The starting design is a nanobody modelled against an aromatic ring-opening dioxygenase from the Terrabacteria group.

Target sequence: MTISFNHTIVAAKNKQESASFFTTLFGLPDAVPAGHFLAVALENGVSLDFAEPPIEFQPQHYAFLVGEDDFDRIYGLIVEWGLDHWADPRQTLPGTINTNDGGRGVYFLDPSGHYLEIITRPYGSGR

Starting design: EVQLVESGGGLVQPGGSLRLSCAASGFFFSVNLMSWVRQAPGKGLEWVADISGDERYTYYVDSVKGRFTISRDNAKKSLYLQMNSLRAEDTAVYYCARAMRLGGNRRKFLHRGQGTLVTVSS

Predicted starting complex, target first:
Amino acid sequence: MTISFNHTIVAAKNKQESASFFTTLFGLPDAVPAGHFLAVALENGVSLDFAEPPIEFQPQHYAFLVGEDDFDRIYGLIVEWGLDHWADPRQTLPGTINTNDGGRGVYFLDPSGHYLEIITRPYGSGR
Amino acid sequence: EVQLVESGGGLVQPGGSLRLSCAASGFFFSVNLMSWVRQAPGKGLEWVADISGDERYTYYVDSVKGRFTISRDNAKKSLYLQMNSLRAEDTAVYYCARAMRLGGNRRKFLHRGQGTLVTVSS
């Protein structure tokens, strides 16, 4: 028996805007309506279910492991769109990426204020 | 297509107030740093204020601190500058700008509108 992460709710101020941001930036299929959610499928079968909760929510952190070519494409869009981005989670190193674990990483925000991150190597995988 | 359209400029006496507005379209407004920049007659472009996409951080040039307030309404894709206690030196064309923060606390201005004129004169 295997335990696998299957889905999570992503709180959104505007779920159409948030889901569209994700799918456009990551190059994913359009979100699919599922009741009150907009569902965005990742390639590994995990679903991000965007919802508009009726109350204020705290920013969450979502990190995505991407291939090197995907990093180039996504970071190219981050720069082209002029998104604020940082090499570090405390936002002290603006406008740059990191090379942690022998790969590349960068932090940025989604439309709802969640901290997003893309990395090319898992944490702790470097020598 | 990115569009930024400023409004609310005009003639005002020293000590007066104005509120500038900027309507934005054609990009994910809520994820961009937005700025007001200005150009006084015969001078270069001067950065005035920033507000982060999530509204958590605001920054001002020293000459306007305590007098100007930058704000935004992400649902309406609008940027604002409330200008109080206006002085003759605030006379300029004011531009709404889509911006990106660079390392070393520098900024790159990706897009700006055509501007709105603010004249502070007796």

Every structure and effect on binding here comes from computation, not experiment. Residues are numbered sequentially along each chain, not by an antibody scheme.

In the binder's CDR1, F28 rests against target S20, F21 and W81, and V31 nestles among target F21, L83, D110 and P111. Binder S30 hydrogen-bonds to target E17, and binder N32 to the backbone of target W81 and G82. In CDR2, D54 lies against target L109 and R56 hydrogen-bonds to target Y115. In CDR3, R98 engages target W81, M100 and L110 meet target G82, and R101 leans on target P94.

## Trial 1

Problem: Does D54W+R101T do anything to predicted binding at all?

Solution: Yes, it weakens it. Binder D54 and R101 start against target L109 and P94, respectively, but the variant has no reliable placement. Tryptophan may be too bulky, or threonine too short; the pair cannot tell us which.

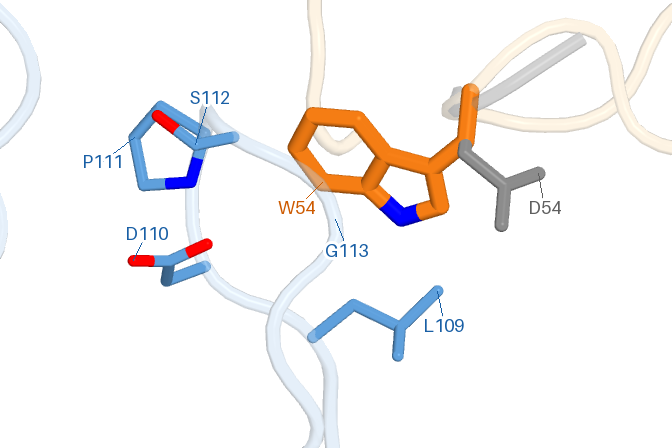
D54W near target L109, D110 and P111, with the old side chain gray, the new one orange and target residues blue. Only one of the repeated predictions is pictured each time, with dashes for its possible hydrogen bonds; only those that persist from model to model count as bonds in the text.

## Trial 2

Problem: True or false: with A99Q+M100S, the binder is predicted to bind less well than the starting design.

Solution: True. Binder A99 grazes target G82 and M100 rests on it; after the edits, the binder's position is uncertain. Serine gives up methionine's long nonpolar reach, while glutamine needs more room than alanine. Either could matter.

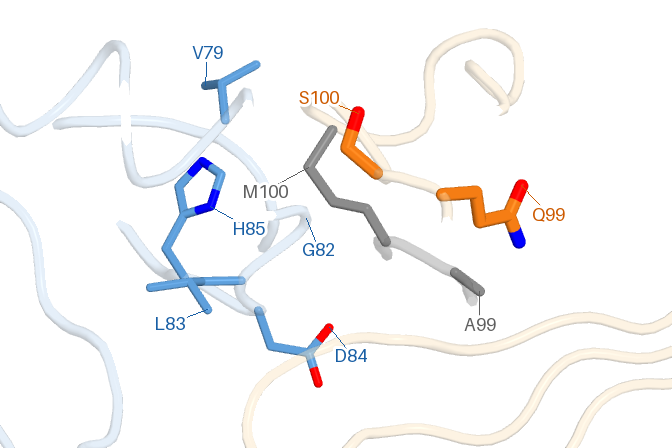
A99Q+M100S beside target V79, G82 and H85.

## Trial 3

Problem: Does S30K compromise predicted binding relative to the starting design?

Solution: Yes, it does. Binder S30 offers a short hydroxyl to target E17. Lysine might seem a natural partner for that glutamate, yet no dependable complex emerges, suggesting that fit matters more here than opposite charge.

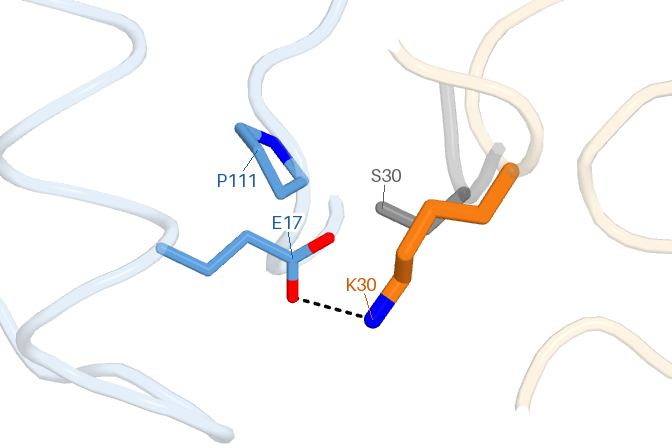
S30K with target E17 and P111.

## Trial 4

Problem: Does D54V+R101G change modelled binding at all?

Solution: Yes, it weakens it. Valine could in principle suit target L109, which binder D54 touches, but glycine removes the side chain lying on target P94 and loosens CDR3. With no trustworthy structure for the variant, neither edit can be singled out.

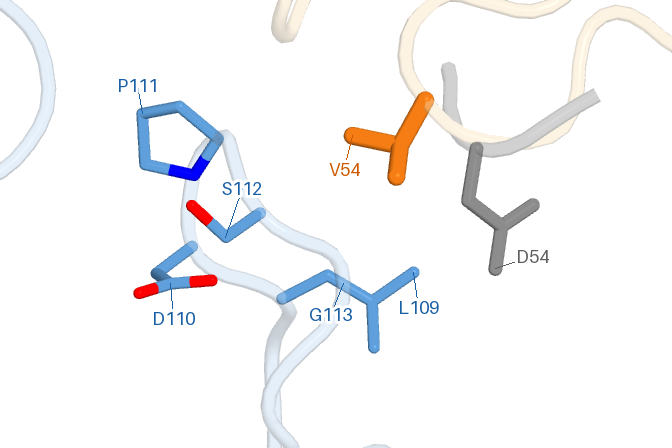
D54V near target L109, D110 and P111.

## Trial 5

Problem: True or false: with S30F, predicted binding falls below that of the starting design.

Solution: True. Phenylalanine cannot reproduce serine's hydrogen bond to target E17, and the binder finds no clear seat. Like lysine, the ring may simply be too large.

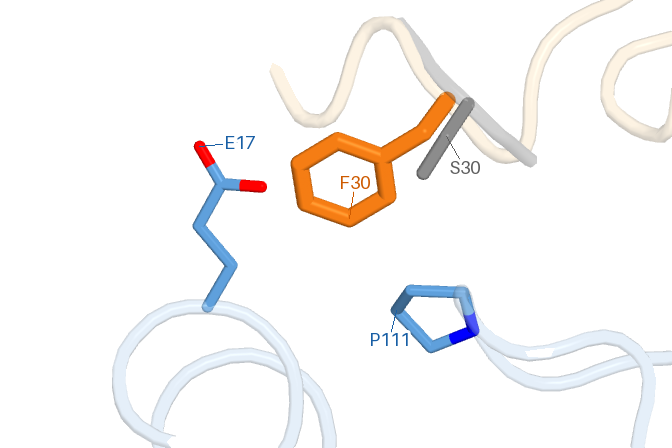
S30F with target E17 and P111.

## Trial 6

Problem: Does T58K+M100V compromise computed binding?

Solution: Yes, it does. Binder T58, in CDR2, has no lasting target contact, whereas M100 lies on target G82. Short, branched valine may not reach that loop, but the new arrangement is uncertain and the lysine could also contribute.

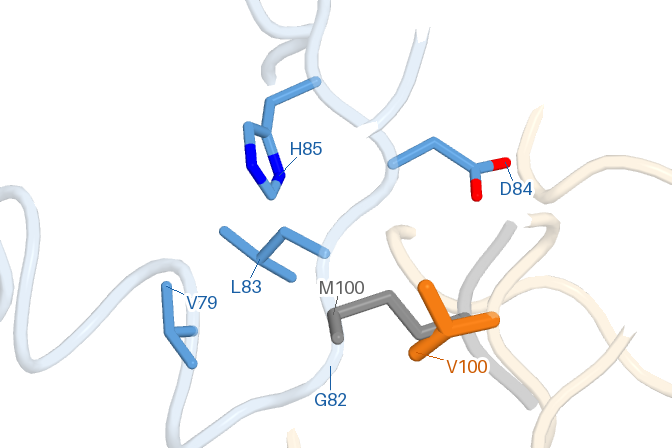
M100V beside target V79, G82 and H85.

## Trial 7

Problem: Does S30W have any effect on predicted binding?

Solution: Yes, it weakens it. The hydroxyl that bonds to target E17 gives way to a large indole, and the binder no longer docks convincingly. Lysine, phenylalanine and tryptophan all fare worse, which suggests that this position prefers something small and polar.

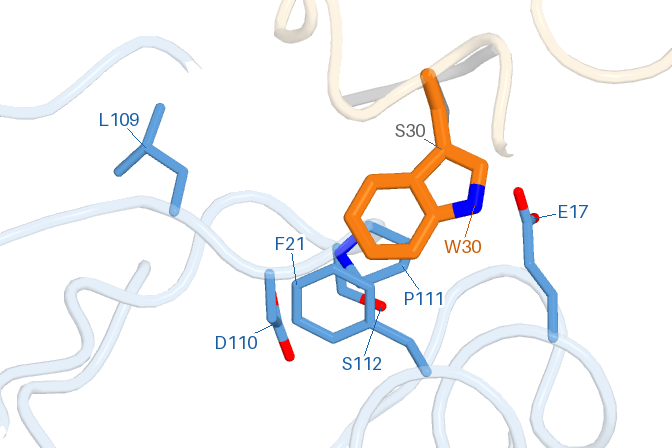
S30W laid onto the earlier design's pose, near target E17, F21 and P111.

## Trial 8

Problem: True or false: with V31K, the binder is expected to hold the target less well.

Solution: True. Binder V31 occupies a largely nonpolar patch that includes target F21, L83 and P111. The variant cannot be placed with confidence, plausibly because burying a long, charged side chain there is costly, even near target D110. The starting design remains the best design so far.

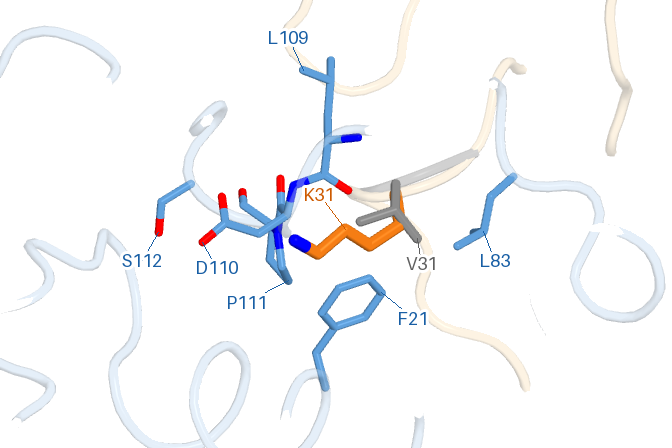
V31K laid onto the earlier design's pose, among target F21, L83, D110 and P111.

## Trial 9

Problem: Does L33A+G103Y compromise predicted binding?

Solution: No, it is an improvement, and both edits carry forward. Binder position 33, in CDR1, only brushes target D84 before and after. In CDR3, G103 hardly reaches target P94, whereas Y103 lies against target L93 and P94 and forms a backbone-to-backbone hydrogen bond with P94. That added grip is the likelier explanation, though the edits are not tested separately.

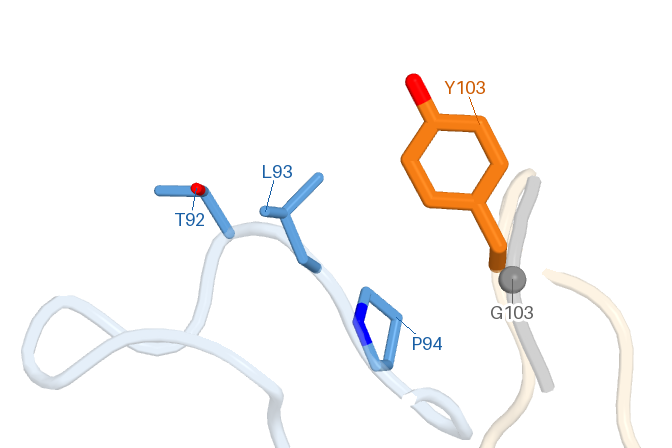
G103Y beside target T92, L93 and P94.

## Trial 10

Problem: Does Y103R do anything to the modelled binding of the best design so far?

Solution: Yes, it strengthens it, and R103 is kept. The backbone bond to target P94 survives, while packing shifts from target L93 and P94 to P94 and T96. A ring is apparently unnecessary; arginine's long, flexible chain may follow this loop better.

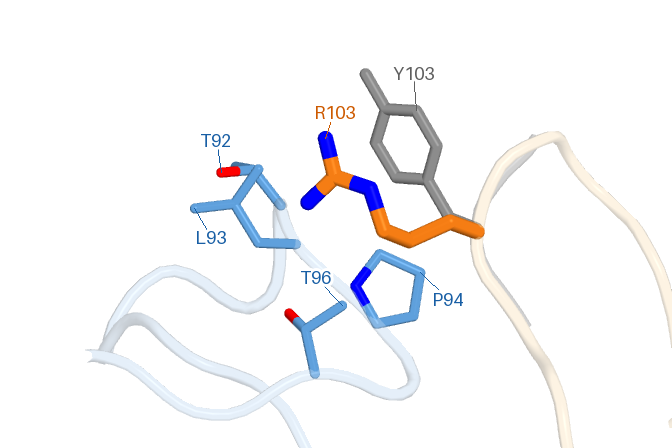
Y103R beside target L93, P94 and T96.

## Trial 11

Problem: True or false: with N32G+A33S, predicted binding falls short of the best design so far.

Solution: True, so neither edit stays. Glycine lacks the amide with which binder N32 bonds to the backbone of target W81 and G82. Binder S33 and V31 gain hydrogen bonds to target D84, but binder R101 loses its own. Binder S30 also lets go of target E17, and binder M100 of target L83. The new bonds apparently do not repay these losses.

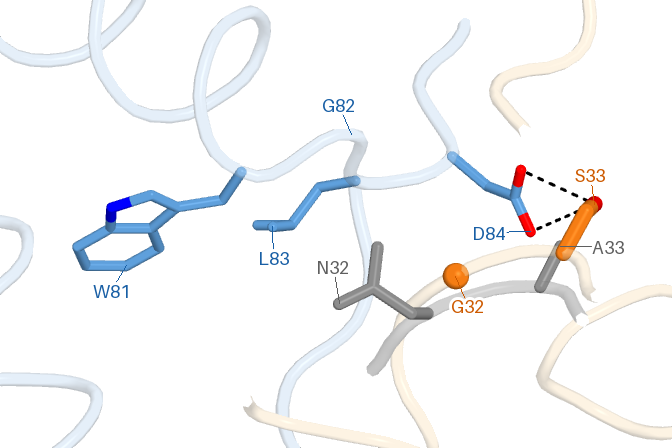
N32G+A33S along target W81, G82, L83 and D84.

## Trial 12

Problem: Does F28W+A99T compromise computed binding relative to the best design so far?

Solution: No, it is a large improvement, and both edits carry forward. Binder W28 retains phenylalanine's contacts with target F21 and W81 and also reaches target E17 and P111. The broader ring plausibly covers this aromatic patch better. Binder T99, like the alanine, only skims target G82, though its contribution cannot be excluded.

Nearby, binder S30 trades target E17 for the backbone of P111. The backbones of binder V31 and G53 now bond to target D84, while that of binder R101 releases it and binder M100 leaves target L83.

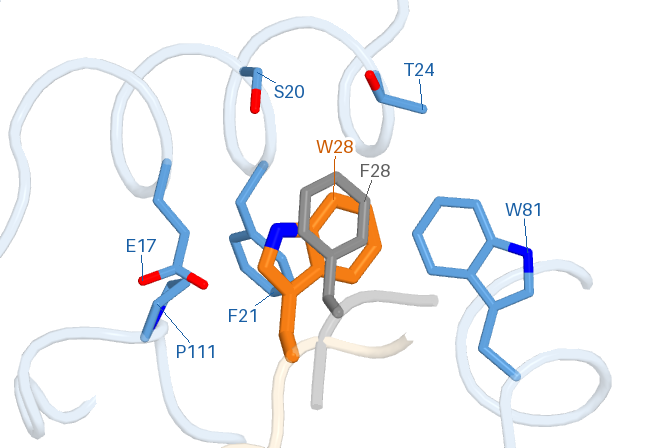
F28W among target E17, F21, W81 and P111.

## Trial 13

Problem: Does L102Y alter predicted binding at all?

Solution: Yes, it weakens it greatly, and the edit is dropped. In CDR3, L102 only grazes target P94 and G95, while tyrosine settles against G95. Yet binder N32 loses its hydrogen bonds to the backbone of target W81 and G82. The ring may shift the binder, buying a local contact at CDR1's expense.

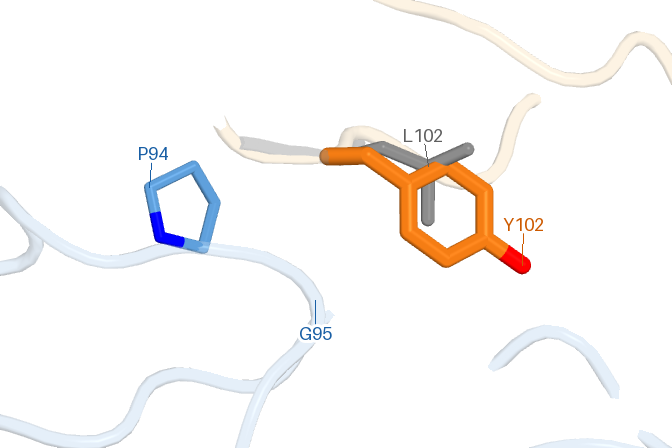
L102Y beside target P94 and G95.

## Trial 14

Problem: True or false: with Y57E+M100N, modelled binding is weaker than in the best design so far.

Solution: True, far weaker, and neither edit is kept. In CDR2, Y57 bonds to the backbone of target R90 and rests on target Q91; glutamate bonds to target W86 instead. Binder M100 spans target V79, G82 and H85, while the shorter, polar asparagine keeps only G82. Binder R101 also loses its bonds to target Q91 and G95, and binder L110 leaves target G82. Either edit could drive this wider loosening.

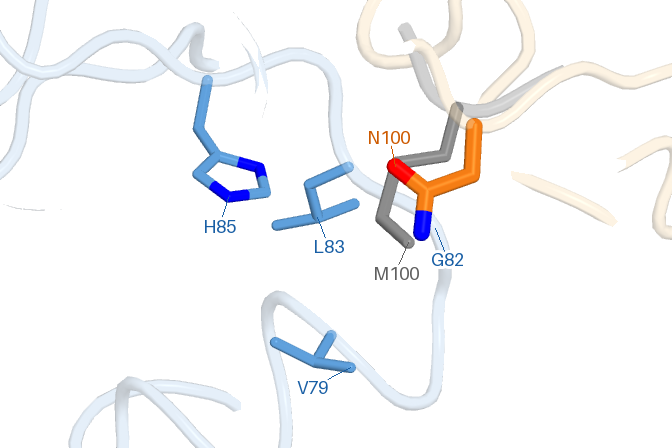
M100N beside target V79, G82 and H85.

## Trial 15

Problem: Does Y57L+R101L compromise predicted binding?

Solution: Yes, it does, so both edits are discarded. Binder L57 cannot make tyrosine's bond to target R90 and merely brushes target W86 and Q91. Binder L101 keeps the backbone bond to target G95 but gives up arginine's salt bridge with target D84, hydrogen bond to Q91 and contact with P94. These loops seem to favor long side chains with polar tips.

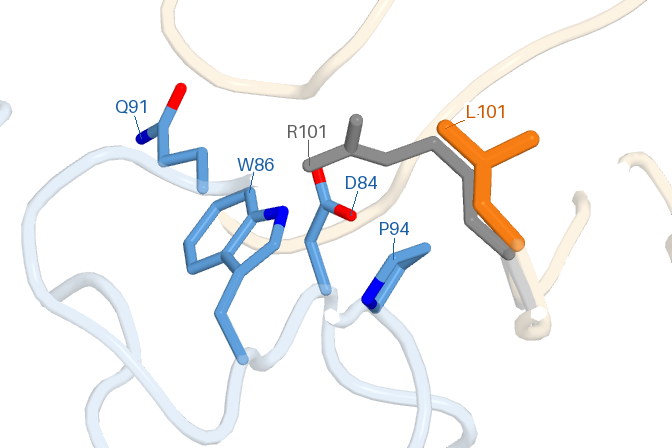
R101L among target D84, W86, Q91 and P94.

## What the target wants

The best design overall carries F28W+L33A+A99T+G103R and is predicted to bind far better than the start.

Final design: EVQLVESGGGLVQPGGSLRLSCAASGFWFSVNAMSWVRQAPGKGLEWVADISGDERYTYYVDSVKGRFTISRDNAKKSLYLQMNSLRAEDTAVYYCARTMRLRGNRRKFLHRGQGTLVTVSS

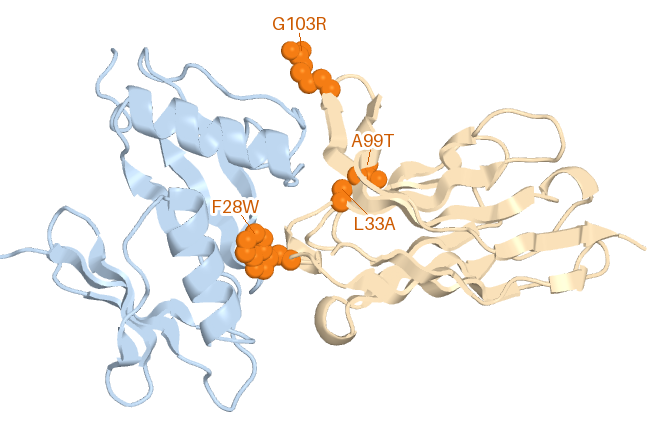
The final complex, with the target pale blue, the binder pale orange and side chains that differ from the start as orange spheres.

In CDR1, the predictions favor a broad aromatic at 28 against target F21 and W81, a small polar residue at 30, a compact nonpolar one at 31, and asparagine at 32 to bond to the target backbone. In CDR3, they favor methionine at 100 across target V79, G82 and H85, arginine at 101 for target D84 and Q91, and arginine at 103 along the loop around target P94. In CDR2, they favor keeping D54 and Y57, which hydrogen-bond around target Q91. The preferences at binder positions 28, 32, 54, 57, 100 and 101 are inferred from paired edits and are less certain.

The predictions argue against bulk at binder position 30, lysine at 31, tyrosine at 102, shorter side chains at 100 and 101, and new contacts that cost the bonds to the backbone of target W81 and G82.